# Fitting an antibody to a Fluviicola SRPBCC protein

How can a binder cover an oily patch while also satisfying the charges around it? Nonpolar side chains gain from being hidden from water, whereas charged groups pay for burial unless they find a partner. Our target, an SRPBCC family protein from Fluviicola (possibly a single domain of it), presents both kinds of chemistry side by side.

Target sequence: MLLKTDSSPVNAPAQKVFEFLSDAANIEQLLPKDKISDFQSDEKGCSFKAQGGIVIPLIYSMKEPNTKIVMESGEKAPFSYTLSIILKETGSTCEGHLEFEAQINMFMKMMVEKPLTNLFGVMTKNLQKQFE

The starting binder is an antibody Fv: VH: EVQLLESGGGLVQPGGSLRLSCAASGFPFSLFRMSWVRQAPGKGLEWVSAIDPIDGSTYYADSVKGRFTISRDNSKNTLYLQMNSLRAEDTAVYYCARDVGLFGTGFDLWGRGTLVTVSS VL: QSVLTQPPSVSAAPGQKVTISCSGSSSIGEDFDVSWYQQLPGTAPKLLIYDNDERPSGIPDRFSGSKSGTSATLGITGLQTGDEADYYCGTSDVSTGKSVFGGGTKLTVL

Structure prediction before any mutation:
């Protein structure tokens, strides 16, 4: 399964946005706080509990300075996935979008596709708000 | 077929105990938050308890906290409710219910219920 | 003081439209998401709407949901005598892990 958000303008240079996203504690500011609980972070990444009680870990696996951050599921996730945050310089500001890829069967895809699409939409909007 | 089947209801005296079971089939039970919801005769729905997938965190309505214990056995696809110190007001049909899952609010799968009667 | 408040009853004629309200108390805020359930006489509840306005597979589009602020609404169009049932709203609080239902609304189709 592959989910890709639209690009959204972020009113900051890509370097500032990249530095913000490289600190896992800051990922909490992108999440819908009314729909998650038990957020935890350290140098390796973060995790939180979704409303249905599923723990969602996001573990940094690659950081390409100012352009790309990749996070992956790790061992405790219910299925294997990656979440990529992609930044593109547009002069003195940047654009960002999310790409999510998971190895799941069709049954699981039908259950998670819409909730995850909504989550990534919220995350993109909150990233934009963070630098208004 | 995706279903939930409750069992273990019956007649019990006040102060007694009863254990309810709910057998799940046709879906990946271990990935879902599960709840017990009850309905007293002629009354509305009352959420009783829930248990998370994976870490097994439990939650209780104030009316049952300290008296009821929810548990699950993922190897048997079974949800349980241990009910102790039963009172007349615990008389109800008890439903097993599945949460819709990730970021959703709602119970999309229900059993037929099992009747618990607490009377002397 | 219920967290979710519903009118105790509503009625309308076959073929008409009816709405059922569900009002959250001030303590719940505006961020809660509502689900709606139909309970036909002698049966288990059935999910009609989740996430305020989403229909599960198999629920006809004459059932609709909406939410504005602390108030949610279930709409039923083309009323049929088979829609005569009790209707409940519900929500979950992610921070406490608790769920709650409204008191229920009896729909009579006259």

Binder residues carry the prefix H: for the heavy chain or L: for the light, and target residues have none. Numbering is sequential along each chain. All structures and outcomes here are computed, and none has been checked by experiment.

The site combines a helical face (F107, M108, M111, V112, K114, P115, L116, L119), strands and a turn spanning K49 to I56, and a loop bearing D34 and K35. Each mutant is made from the best design so far and compared with it.

## 1. H:L31N + L:D33Y

If these swaps are engineered into the binder, the target is predicted to find it a far looser partner. In the starting design, H:L31 in CDR-H1 rests against M108, and L:D33 in CDR-L1 forms a salt bridge with K35. The mutant has no reliable pose, so its new contacts are unknown. Losing either the nonpolar contact or the charge pair could be costly. The starting design stays.

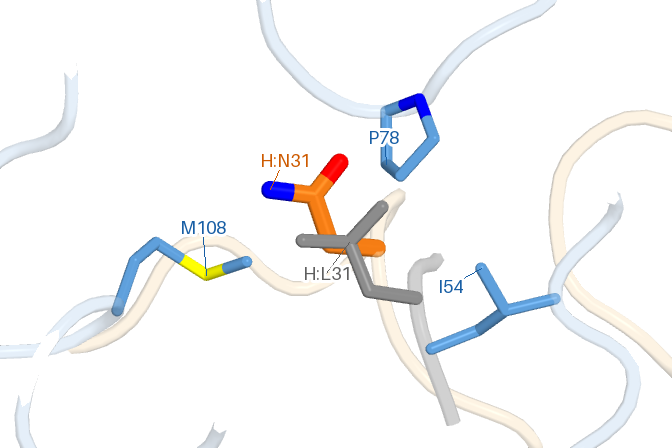
H:L31N near I54, P78 and M108, with the old side chain gray, the new one orange and target residues blue. These views use one predicted model apiece and draw its polar contacts as dashes; the text counts only contacts that most of the models share.

## 2. H:F103L + H:G104T

The modelled grip of this mutant on the target tightens. In CDR-H3, H:F103 lies among K35, A50, I56, P115 and L119. Leucine keeps all but I56, and its backbone gains hydrogen bonds to K35 and the backbone of Q51. Position H:104 only brushes Q51, before and after. The loop may be seated better, through a smaller side chain at H:103, a less flexible residue at H:104, or both. We carry both swaps forward.

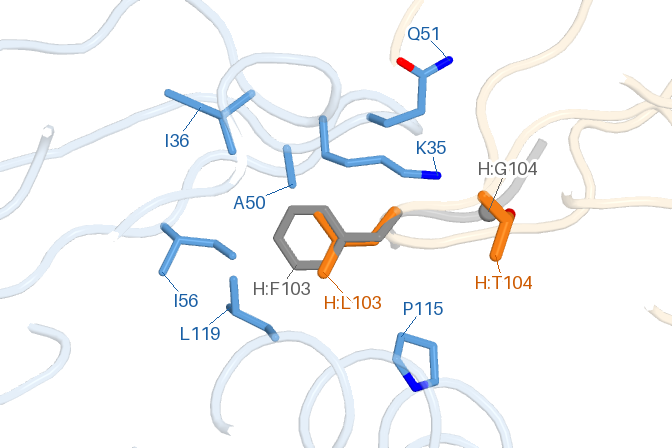
H:F103L + H:G104T beside K35, A50, Q51, I56, P115 and L119.

## 3. H:P53S + L:S92T

Edited this way, the binder is expected to bind much less strongly. H:P53 in CDR-H2 sits against G53 and I54, while L:S92 in CDR-L3 just grazes Q51. No dependable complex emerges. Proline offers both a nonpolar ring and a constrained backbone, so its loss is the likelier cause, though the pair leaves this unproven. Mutant 2 remains the best design so far.

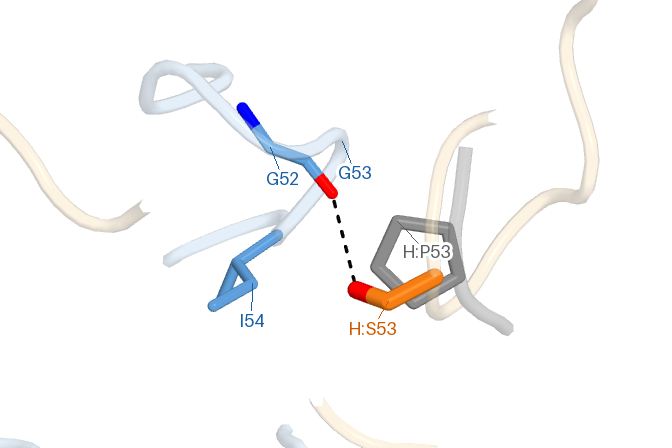
H:P53S beside G52, G53 and I54.

## 4. H:G101F + L:D31G

For predicted binding, this pair is beneficial. H:G101 in CDR-H3 has no side chain and hardly reaches Q51 and G52. Phenylalanine lays its ring against I54, M108, M111 and V112, plausibly shielding that oily surface from water. Meanwhile L:D31G largely gives up a contact with D34, removing an acid from beside another acid. Either change could help, and both join the best design so far.

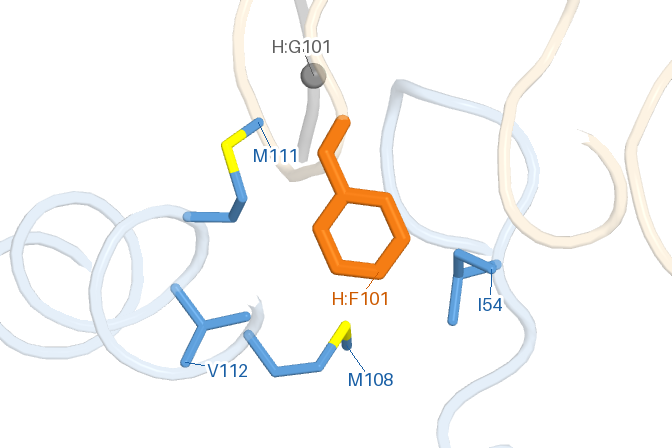
H:G101F among I54, M108, M111 and V112.

## 5. H:L31T + H:T104G

The target is predicted to find this mutant a looser partner. The shorter, more polar H:T31 loses M108 and only skims I54. H:G104 still brushes Q51, but backbone bonding shifts: H:L103 loses its bond to Q51, and H:L102 gains one to G52. Less nonpolar contact and a more flexible loop are both plausible costs. We keep mutant 4.

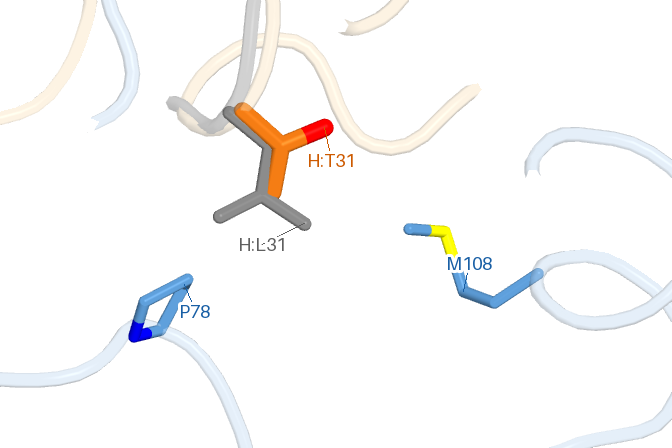
H:L31T near P78 and M108.

## 6. H:P28R + H:T104A

The computed grip neither tightens nor loosens appreciably. H:P28 in CDR-H1 leans on F107, whereas arginine makes only glancing contact with M108, and H:L31 loses its hold on M108 too. H:A104 lightly touches K35 and Q51. The contacts do not explain why these losses cost so little, though this edge of the interface may be forgiving. Neither swap is kept.

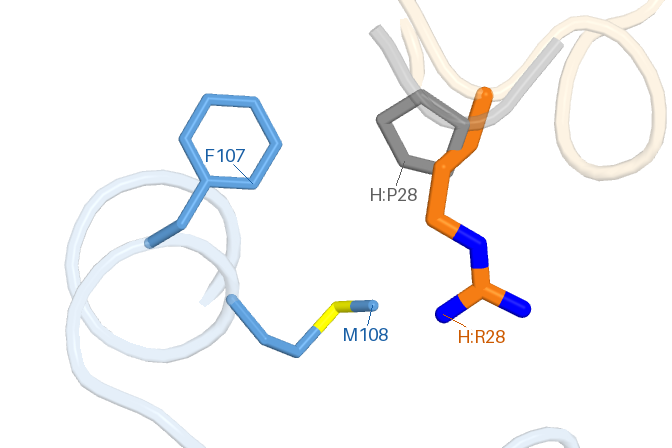
H:P28R near F107 and M108.

## 7. H:P28R + H:L103W

With these swaps, the binder is expected to bind far less strongly. H:R28 again only grazes M108. Tryptophan keeps leucine's nonpolar contacts and adds P32, I36 and F48, but the backbone hydrogen bond to K35 disappears, and L:V94 in CDR-L3 loses D34. Since H:P28R is tolerated in mutant 6, suspicion falls on tryptophan, whose bulk may displace the K35 loop. Touching more residues need not mean fitting better. Mutant 4 stands.

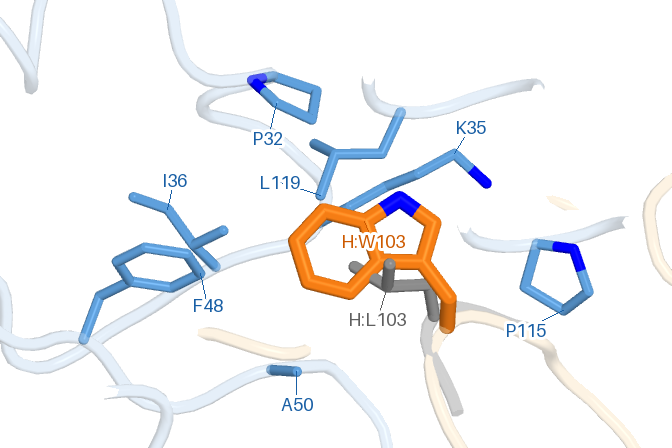
H:L103W among P32, K35, I36, F48, A50, P115 and L119.

## 8. H:L103Q + L:G31Y

For modelled binding, this pair is strongly detrimental. H:Q103 retains the backbone bond to Q51 but loses the bond to K35 and leucine's contacts with K35, A50, P115 and L119. L:Y31 now presses against D34, while L:V94 loses that contact. A polar amide probably suits this mostly nonpolar pocket poorly, although tyrosine may share the blame. Both swaps are dropped.

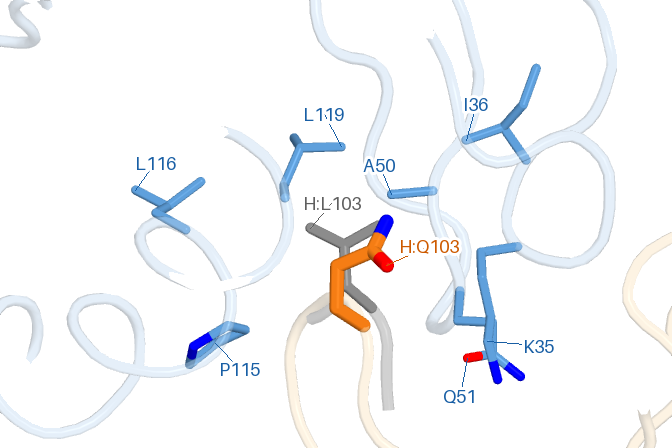
H:L103Q beside K35, A50, Q51, P115 and L119.

## 9. H:F32E + L:D33E

The target is predicted to find this mutant a much looser partner. In the best design so far, H:F32 in CDR-H1 covers F107 and M111, and L:D33 pairs with K35. The mutant cannot be placed with confidence. Putting a charge against an oily helix is probably expensive, and even the charge-preserving swap at L:33 may upset a salt bridge. Mutant 4 stays.

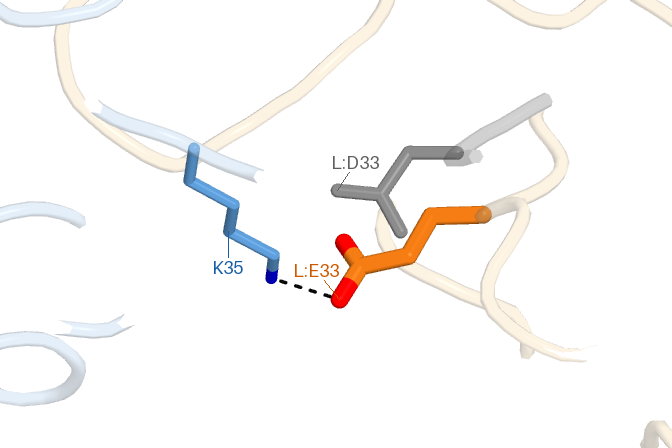
L:D33E beside K35.

## 10. H:V100N + H:F101G

The predicted grip loosens. Position H:100 in CDR-H3 trades a faint contact with G52 for one with M111, and glycine gives up the ring's contacts with I54, M108, M111 and V112. Neighbors rearrange: H:L31 reaches P78, H:L102 moves from L116 to M108, and H:L103 gains L116 but loses A50 and its Q51 backbone bond. This supports a role for H:F101 without isolating it, and we retain mutant 4.

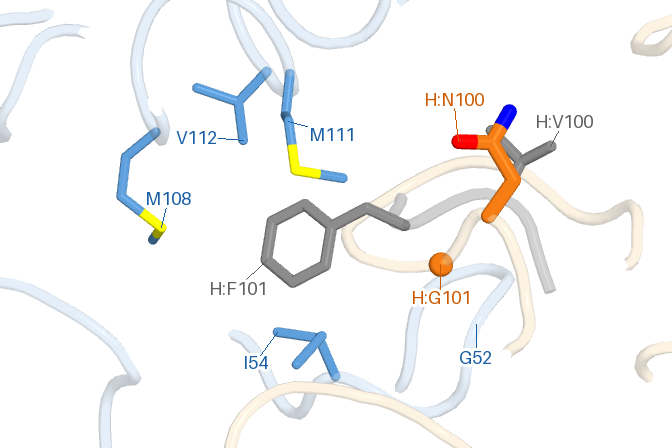
H:V100N + H:F101G near G52, I54, M108, M111 and V112.

## 11. H:L102S + L:D51E

So edited, the binder is expected to bind much less strongly. H:L102 in CDR-H3 nestles against I54, V112 and L116. Serine leaves only a backbone bond to G52, and H:L103 loses its bond to Q51. In CDR-L2, L:D51 forms a salt bridge with K35, but glutamate merely brushes N118. Nonpolar burial and a charge pair vanish together, and either could explain the drop. Neither swap survives.

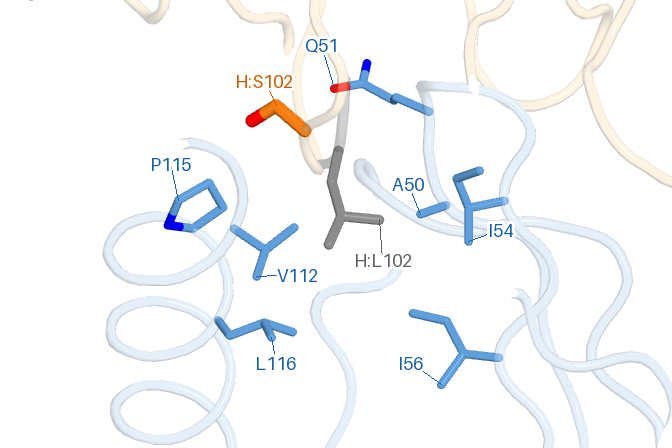
H:L102S near I54, V112, P115 and L116.

## 12. L:D51Y + L:S92K

For computed binding, this pair is highly detrimental. Tyrosine removes the acid that pairs with K35, and lysine puts a long cation where serine only grazes Q51. With no trustworthy pose, we can only infer that both swaps make the light chain less welcoming to K35. Mutant 4 remains our reference.

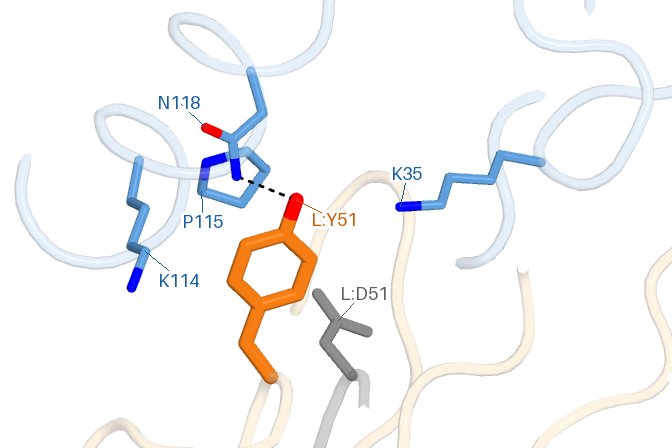
L:D51Y near K35, K114, P115 and N118.

## 13. H:L31I + H:L103F

The target is predicted to find this mutant an essentially unchanged partner. H:I31 preserves the M108 contact. H:F103 keeps leucine's contacts, including the hydrogen bonds to K35 and Q51, and adds F48 and I56. Phenylalanine can therefore support those bonds too, which cautions against crediting leucine alone for mutant 2. With no clear gain, mutant 4 stays.

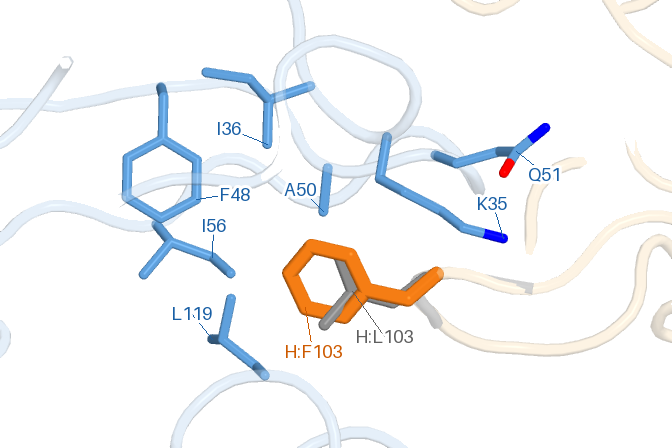
H:L103F among K35, F48, A50, Q51, I56 and L119.

## 14. H:Y59E + H:L102N

The modelled grip loosens greatly. H:Y59 in CDR-H2 has only marginal contact with K49, whereas H:L102 lies against I54, V112 and L116. No credible pose shows where the replacements go. As in mutant 11, a polar residue at H:102 accompanies a large loss, suggesting that this spot needs a nonpolar side chain, though a second swap is present each time. Both swaps are discarded.

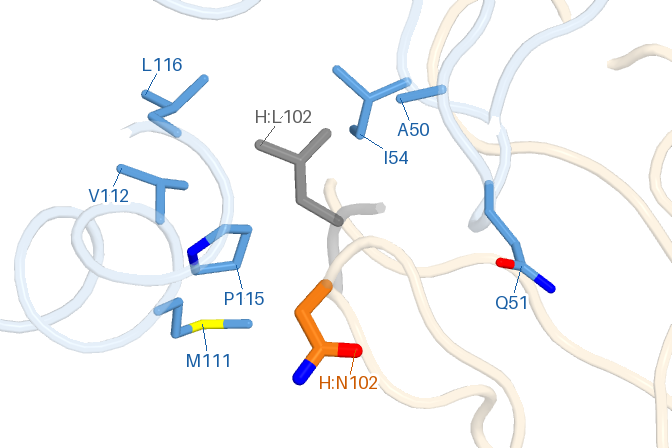
H:L102N near I54, M111, V112 and L116.

## 15. H:T104G + L:D33E

With this pair, the binder is expected to bind less strongly. L:E33 still touches K35 but loses the salt bridge and comes close to the like-charged D34. H:G104 brushes Q51 as threonine does, while H:F101 loses I54 and H:L102 loses V112. The longer acid seems misplaced, and glycine may unsettle CDR-H3, as it may in mutant 5. Neither is adopted.

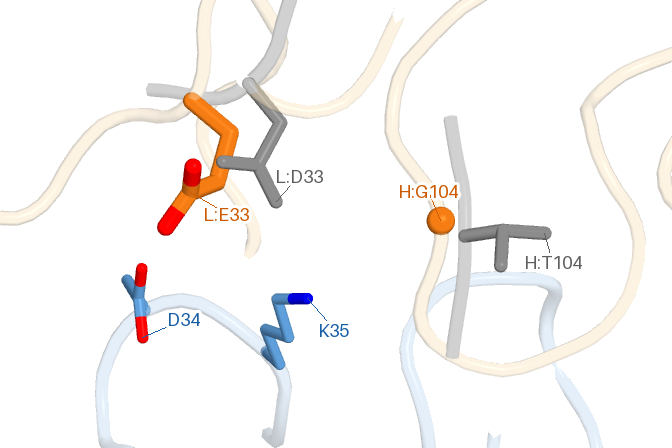
H:T104G + L:D33E near D34 and K35.

## The resulting design

The best design overall is mutant 4, carrying H:G101F + H:F103L + H:G104T + L:D31G. Its interface is confidently modelled, and its predicted binding is far better than that of the starting design.

Final sequence: VH: EVQLLESGGGLVQPGGSLRLSCAASGFPFSLFRMSWVRQAPGKGLEWVSAIDPIDGSTYYADSVKGRFTISRDNSKNTLYLQMNSLRAEDTAVYYCARDVFLLTTGFDLWGRGTLVTVSS VL: QSVLTQPPSVSAAPGQKVTISCSGSSSIGEGFDVSWYQQLPGTAPKLLIYDNDERPSGIPDRFSGSKSGTSATLGITGLQTGDEADYYCGTSDVSTGKSVFGGGTKLTVL

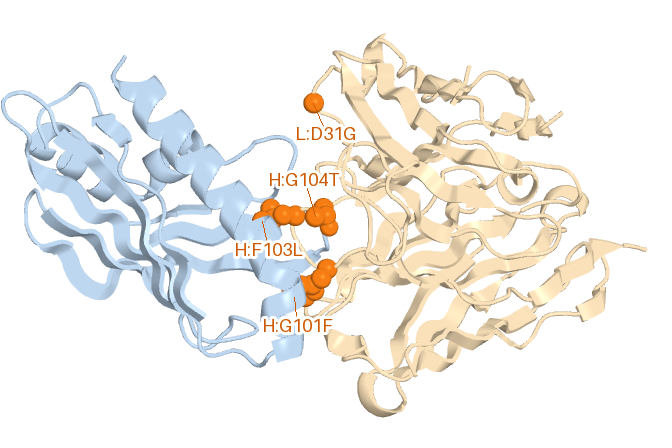
The final complex, with the target pale blue, the binder pale orange and side chains that differ from the start shown as orange spheres.

## What this target wants

The predictions favor a nonpolar core supplied by CDR-H3: an aromatic ring at H:101 against I54, M108, M111 and V112, leucine at H:102, and leucine or phenylalanine at H:103, with backbone bonds to K35 and Q51. Threonine or alanine at H:104 appears preferable to glycine. Around this core, they favor leucine or isoleucine at H:31, phenylalanine at H:32 and proline at H:53, while H:28 seems more tolerant.

At the rim, the favored design pairs target lysines with acids: L:D33 and L:D51 with K35, L:E54 with K114, and H:D52 and H:D55 with K49. Only the K35 partners are varied here, and mutants replacing either aspartate fare worse, even with glutamate.

The predictions argue against polar side chains in the oily core, tryptophan at H:103, and acids close to D34. Because every mutant combines swaps, each of these preferences remains an inference.